Q: The target is a DUF3630 family protein from Comamonas, with this sequence: MLDYLDFDTSDDGEGCTSLDAMAYAKAAHWPALLTEVTQLLAWCSNAFGTPGPLEDGHAWDLDLQLQSDAGDALDVQWDARGRLLLAPDAAQHSALQLSLTLSGPDPFAQQVLQQFVGESP

The starting minibinder is: LLSVEELIRLLRQELARAHGERAAIEALARRFGARAEFPSDHRVDIYVRDPRTGEYERFSYSFLGADN

Computed backbone of the complex, before any changes:
């Protein structure tokens, strides 16, 4: 179950679904937030392989964005070794805002929701 | 006018500047003609009116380490 991320679901009507989540966190909560993101992405990578464009043969894709509390874009990447890499200056900020999009065929999105959200009562 | 998707994108860009403060988030939502509901001390659901249909689109936003 996710403590921090909450997905908004968007269906393109052509067999693909996007899961979007957004979280703002002050520095005290960064380790827990980043651990949750790492667990989510590691599970997806283990279950479905490396993310990337579906036309290149990938089963899912990933978009990560990081923003300071002043609105400045900061670098963030999920690397091929299964690590979440942040810009070197990210730790200098008192708070960060993370945006995360997982996309893929409807079965991918359904399995992610089952794994991390379950059926909502 | 702007689509509800563009309104949500602009609102998301401004939310970091509210610094996780409830009053600032509410004021920001009002500027966009949106409604904010706080299901907990750490989450807000923001309902943005689609100017084309009049229907509301919801997105969730987590804010941690603000006043609680």
């Amino acid at each position: 179950m996710l403590d921090y991320l909450d997905f908004d679901t968007s269906d393109d009507g052509e067999g693909c679904t996007s899961l979007d989540a957004m979280a703002y966190a002050k520095a005290a909560h960064w380790p827990a937030l980043l651990t949750e993101v790492t667990q989510l992405l590691a599970w997806c990578s283990n279950a479905f392989g490396t993310p990337g464009p579906l036309e290149d043969g990938h089963a899912w894709d990933l978009d990560l964005q990081l923003q300071s509390d002043a609105g400045d874009a900061l670098d963030v990447q999920w690397d091929a070794r299964g690590r979440l890499l942040l810009a070197p200056d990210a730790a200098q900020h008192s708070a960060l805002q993370l945006s995360l999009t997982l996309s893929g065929p409807d079965p991918f999105a359904q399995q992610v929701l089952q794994q991390f959200v379950g059926e909502s009562p | 006018l702007l689509s509800v998707e563009e309104l949500i994108r602009l609102l998301r860009q401004e939310l970091a500047r509210a610094h996780g403060e409830r009053a600032a988030i509410e004021a920001l939502a009002r500027r966009f003609g949106a409604r904010a509901e706080f299901p907990s001390d750490h989450r807000v659901d923001i309902y943005v009116r689609d100017p084309r249909t009049g229907e509301y689109e919801r997105f969730s936003y987590s804010f941690l380490g603000a006043d609680n």

The structures and effects discussed here are all predictions and may not match real binding.

Are the binder replacements A16V and F63L expected to increase affinity for the target?

A: Yes, a large increase is expected. In the binder's first helix, V16 keeps alanine's contacts with target D69 and Q97 and also reaches target Y24, while L63 in the third strand only grazes that tyrosine, which F63 rests against. Valine may fill the space beside the ring better, though either replacement could be responsible. This design becomes the template, the best so far and the base for further replacements.

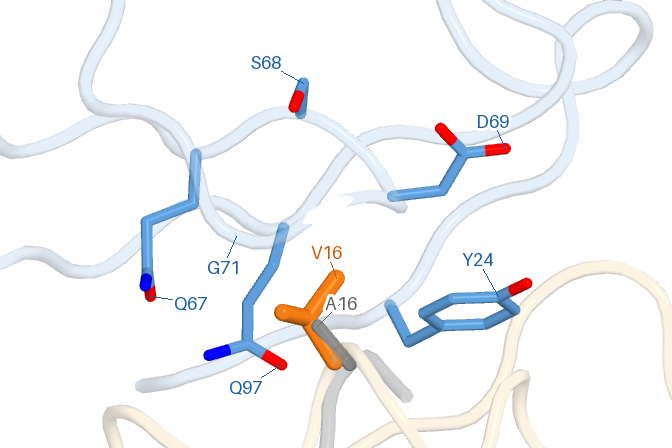
A16V is shown near target Y24, D69 and Q97, with the old side chain gray, the new one orange and target residues blue. The close-ups each come from a single predicted structure, whose polar contacts are dashed; a bond that most other predictions lack is treated as absent in the text.

Q: Would ordering R12K with D45Y give me a better binder than I have now?

A: Yes, a better binder is predicted, and both replacements join the template. Like arginine, K12 lies against target M22 and makes a backbone hydrogen bond with target Q97. Y45 brushes target D6, and binder S60 gains a hydrogen bond to that aspartate. Removing a negative charge near an acidic patch may help.

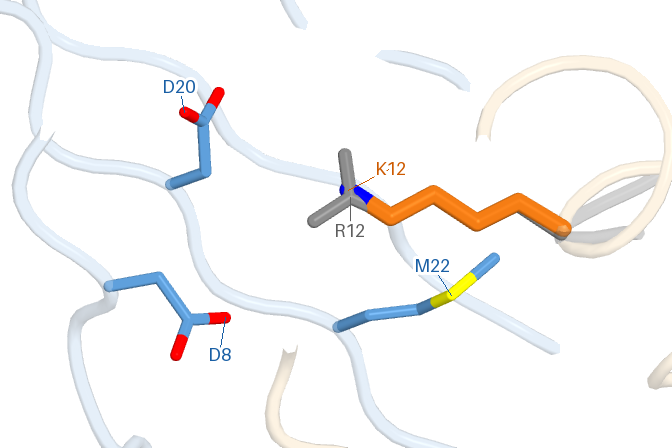
R12K is shown with target D8, D20 and M22.

Q: Should the design with H19G and L64I be considered a downgrade from the template?

A: Yes, a predicted downgrade. Glycine loses histidine's packing against target D69. I64 retains leucine's contacts and adds target L33, but binder L63 eases off target Y24. The missing histidine ring is a plausible cause, though it is not isolated.

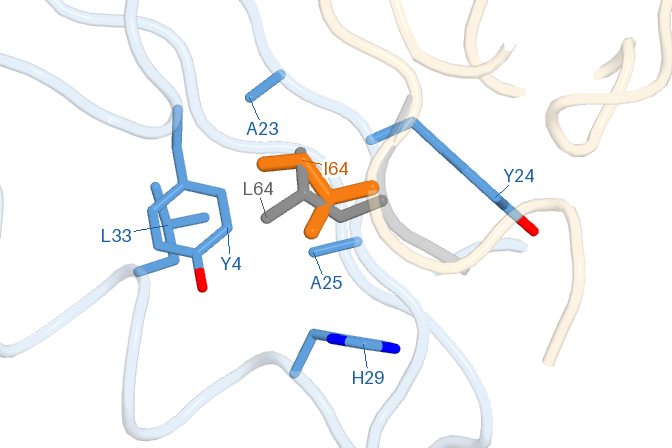
L64I is shown among target Y4, A25, H29 and L33.

Q: Tell me if G20I with G65D compromises binding.

A: Yes, predicted binding is severely compromised. Both binder loop positions gain contacts, I20 with target Y24 and D65 with target K26 and H29. However, binder V16 loses its packing against target Y24 and D69. The glycines may provide the room or flexibility that lets the first helix settle.

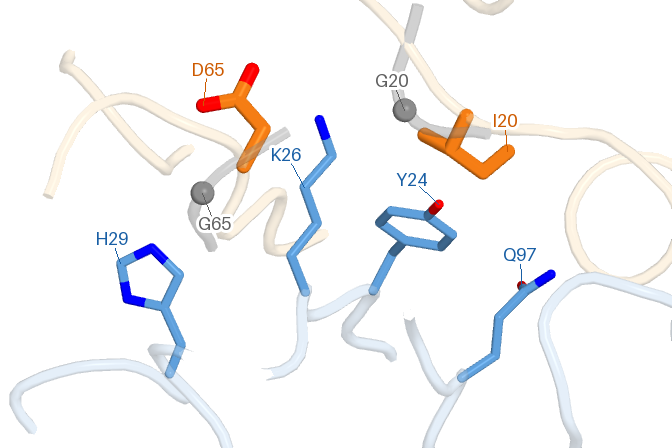
G65D and G20I are shown with target Y24, K26, H29 and Q97.

Q: After R58P and S60L, how well does this binder bind?

A: Much less well, by prediction. Leucine still touches target D6 and D8 but loses serine's hydrogen bonds to them, and proline gives up a faint contact with D8. A greasy group suits carboxylates poorly, and proline may also disturb the binder's third strand.

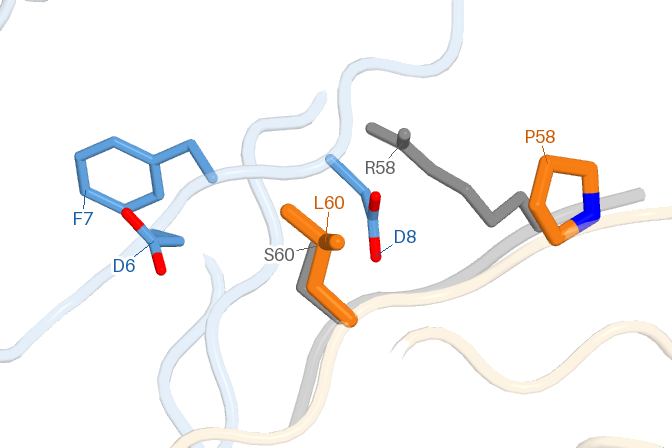
S60L and R58P are shown beside target D6, F7 and D8.

Q: Should I expect A66K to boost binding?

A: No, expect no change. Alanine in this binder loop rests against target Y24, whereas lysine finds no lasting partner, and binder L64 picks up target L33. The alanine contact seems dispensable, and the template stays as it is.

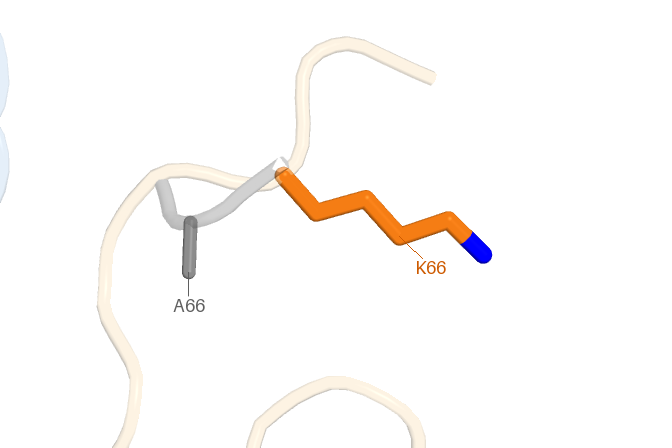
A66K is shown with the old binder overlaid on the new pose and no target residue near enough to draw.

Q: Are S60R and L63Y expected to increase affinity?

A: No, a decrease is expected. R60 forms salt bridges with target D6 and D8 in place of serine's side-chain hydrogen bonds, and Y63 meets target Y24 as leucine does. These contacts look reasonable and do not explain the decline.

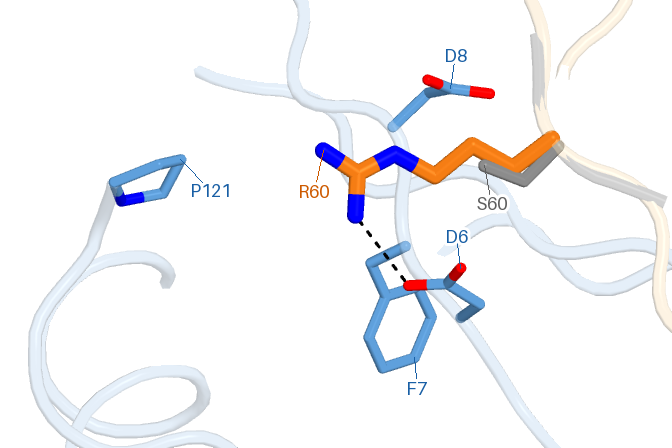
S60R is shown with target D6, F7, D8 and P121.

Q: Would ordering K12W with R17I get me a better binder?

A: No, the prediction is a worse one. Tryptophan keeps target M22 and spreads across target Q67, Q97, L98 and S99. Binder position 17 shifts its glancing contact from target A70 and G71 to D69, and binder S60 loses a hydrogen bond to target D8. Covering largely polar surface with a bulky ring may bring little benefit.

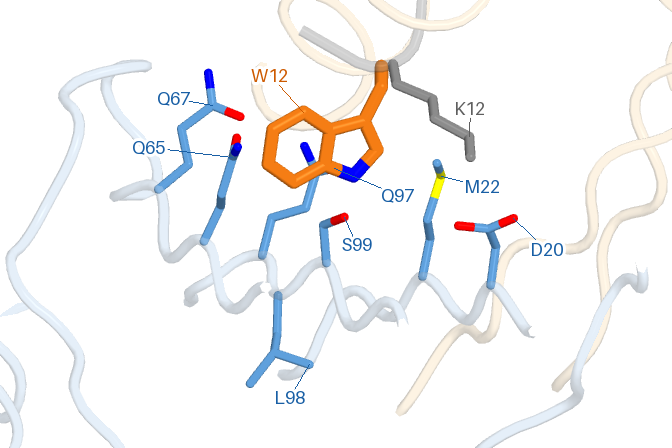
K12W is shown with target M22, Q67, Q97, L98 and S99.

Q: Does S62T count as a downgrade from the template?

A: No, it is a predicted upgrade and is carried forward. Threonine preserves serine's hydrogen bond to the backbone of target Y4 and its backbone pairing with target M22 and Y24. It adds packing against Y4, while binder L64 reaches target L33. The extra methyl group probably improves the fit without sacrificing the hydroxyl, and threonine also suits strands.

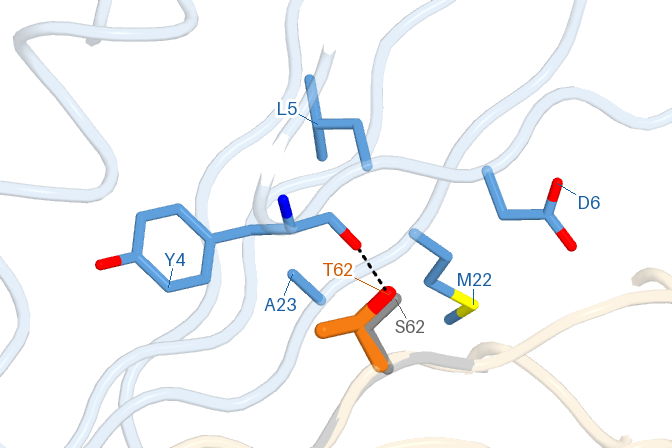
S62T is shown with target Y4, M22 and A23.

Q: Tell me whether K12Q with T62V compromises binding.

A: Yes, modelled binding is compromised. Q12 still lies against target M22, but V62 loses both the hydrogen bond and the packing with target Y4. Valine is shaped like threonine without the hydroxyl, which suggests that this group matters, although K12Q may contribute.

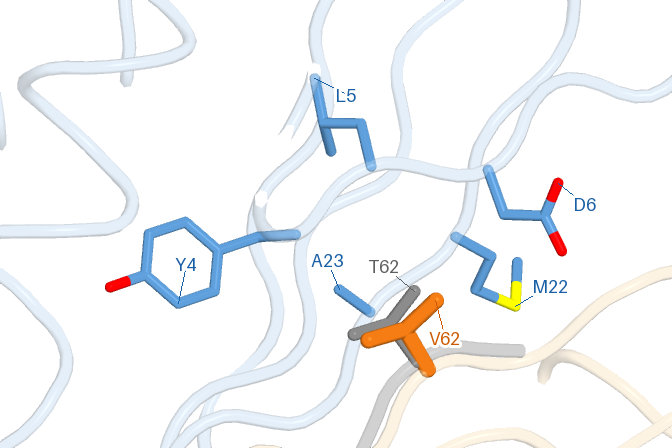
T62V is shown with target Y4, M22 and A23.

Q: How well does the binder bind after A66D?

A: About as well as before, according to the prediction, so the template keeps alanine. Either residue only skims target K26, and the added negative charge forms no salt bridge with it.

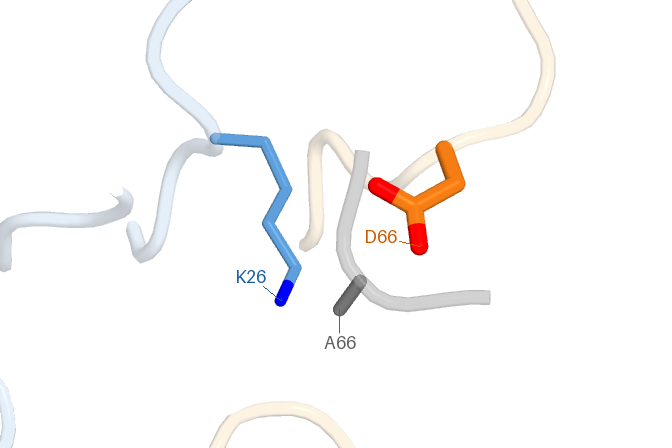
A66D is shown near target K26, with the old binder overlaid on the new pose.

Q: Should I expect a boost from L28A with G65S?

A: No, expect a decline. S65 adds packing against target Y24 and K26, while position 28, in the binder's second helix, has no stable target contact either way. The contacts leave the result unexplained, but alanine might support the fold less well, or the loop might need glycine.

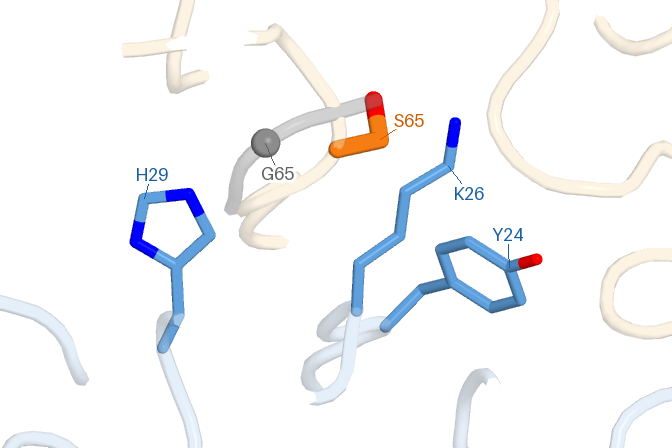
G65S is shown with target Y24, K26 and H29.

Q: Is R43K with T62S expected to raise affinity?

A: No, it is expected to fall. In the binder's second strand, K43 makes a salt bridge with target D6 but loses arginine's hydrogen bond to the backbone of target Y4. S62 gives up threonine's packing against Y4. Since S62T alone is favorable, reversing it probably explains at least part of the loss.

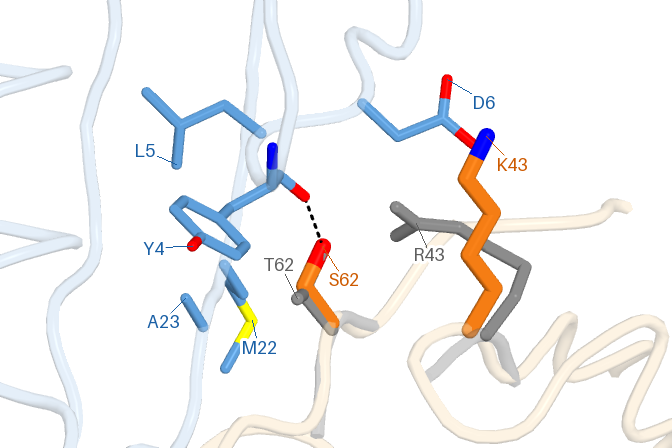
T62S and R43K are shown with target Y4, D6 and A23.

Q: Would I get a better binder by ordering S60K with Y61M?

A: No, a worse binder is predicted. K60 gains a salt bridge with target D6. Binder Y61 spans target M22, Y24 and Q97 and hydrogen bonds to Q97, whereas methionine retains only M22. Losing the ring and its hydroxyl could be costly, and lysine may also fit less well than serine.

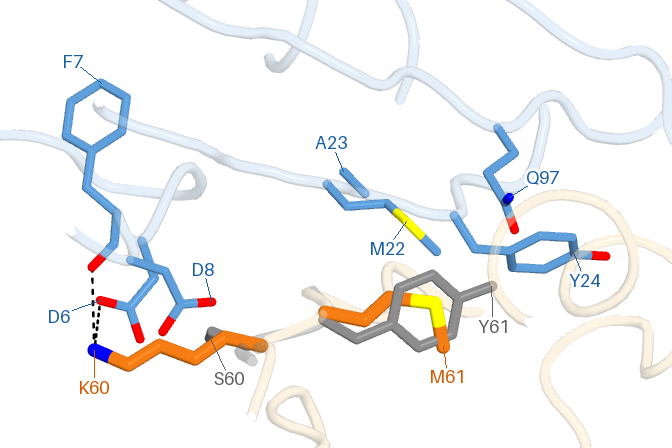
S60K and Y61M are shown with target D6, D8, M22, Y24 and Q97.

Q: Should I consider L15F with H19Y a downgrade?

A: Yes, a large predicted downgrade. Y19 keeps histidine's contacts with target Y24 and D69, and F15, like leucine, hardly reaches the target. Binder V16, however, loses its packing against Y24, so the larger rings may shift the first helix.

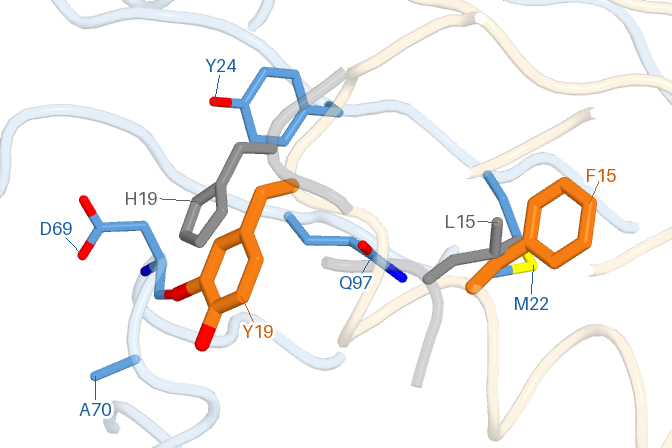
H19Y and L15F are shown with target M22, Y24, D69 and Q97.

Q: Tell me if Q13I with R58K compromises binding.

A: No, predicted binding is intact but no better, so the template stands. Before and after, binder position 13 only grazes target Q67, and position 58 does the same with target D8. Such marginal contacts seem to leave room for different side chains.

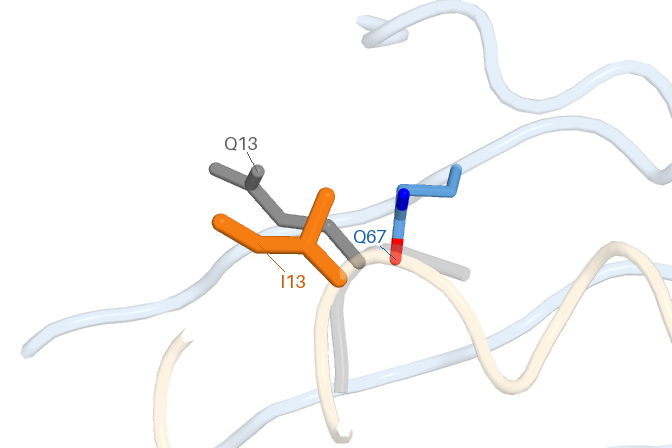
Q13I is shown beside target Q67.

Q: After Q13S and R43H, how well does it bind?

A: It is expected to bind about as well as the template, and neither replacement is kept. S13 drops the faint contact with target Q67. H43 loses arginine's packing against target D6 but preserves the hydrogen bond to the backbone of target Y4, which may be the more useful interaction.

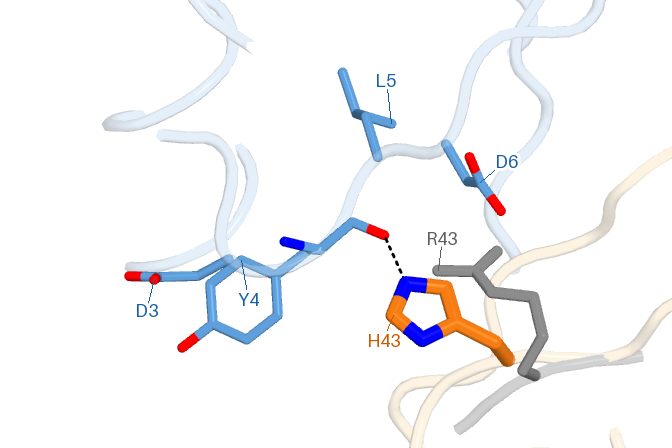
R43H is shown with target D3, Y4, L5 and D6.

Q: Should I expect T62I with A66H to boost binding?

A: No, a decline is expected. I62 keeps the backbone pairing and touches target D6, but loses threonine's hydrogen bond and packing with target Y4. Binder R43 also loses its bond to Y4, and H66 lacks alanine's light contact with target K26. Because position 66 tolerates lysine and aspartate, T62I is the likelier cause.

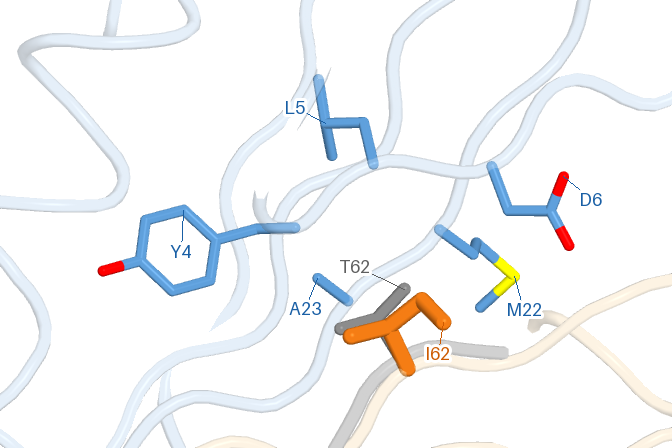
T62I is shown with target Y4, D6 and A23.

Q: Which design ranks best overall?

A: The one carrying R12K, A16V, D45Y, S62T and F63L. It is predicted to bind far better than the start, and its interface is modelled with confidence.

Its sequence is: LLSVEELIRLLKQELVRAHGERAAIEALARRFGARAEFPSDHRVYIYVRDPRTGEYERFSYTLLGADN

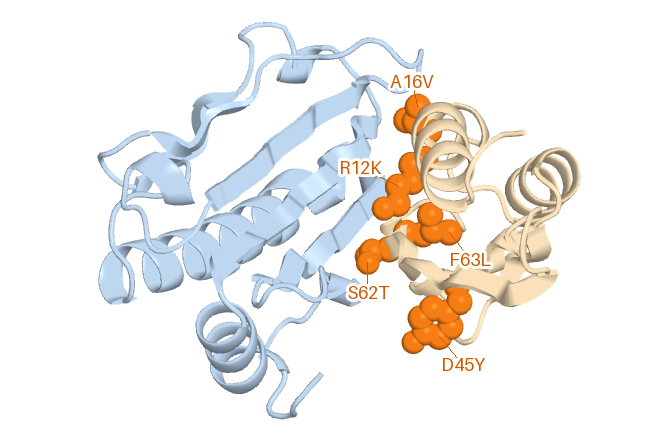
The whole final complex is shown with the target pale blue, the binder pale orange and side chains that differ from the start as orange spheres.

Q: What does this target want from a binder?

A: The predictions favor a strand whose positions 62 and 64 pair with the backbone of target M22, Y24 and K26. The clearest preference is threonine at binder position 62, offering both a hydroxyl and packing to target Y4. Around it, they favor a small polar S60 beside target D6 and D8, an aromatic Y61 across target M22, Y24 and Q97, and leucines at 63 and 64, the first against target Y24 and the second among target Y4, A25, H29 and L33.

Beyond that strand, the favored binder sets a compact hydrophobic V16 against target Y24, D69 and Q97, with K12 on target M22 and H19 on target D69. At binder position 43, arginine or histidine can hydrogen bond to the backbone of target Y4. Binder positions 13 and 66 appear tolerant.

The predictions argue against removing the binder's hydroxyl at 62, putting long side chains at 60 or proline at 58, adding bulkier rings at 12, 15 and 19, or replacing the glycines at 20 and 65. Most of these cautions come from paired replacements, so individual blame is uncertain. Extra contacts and salt bridges alone are no reliable sign of better predicted binding.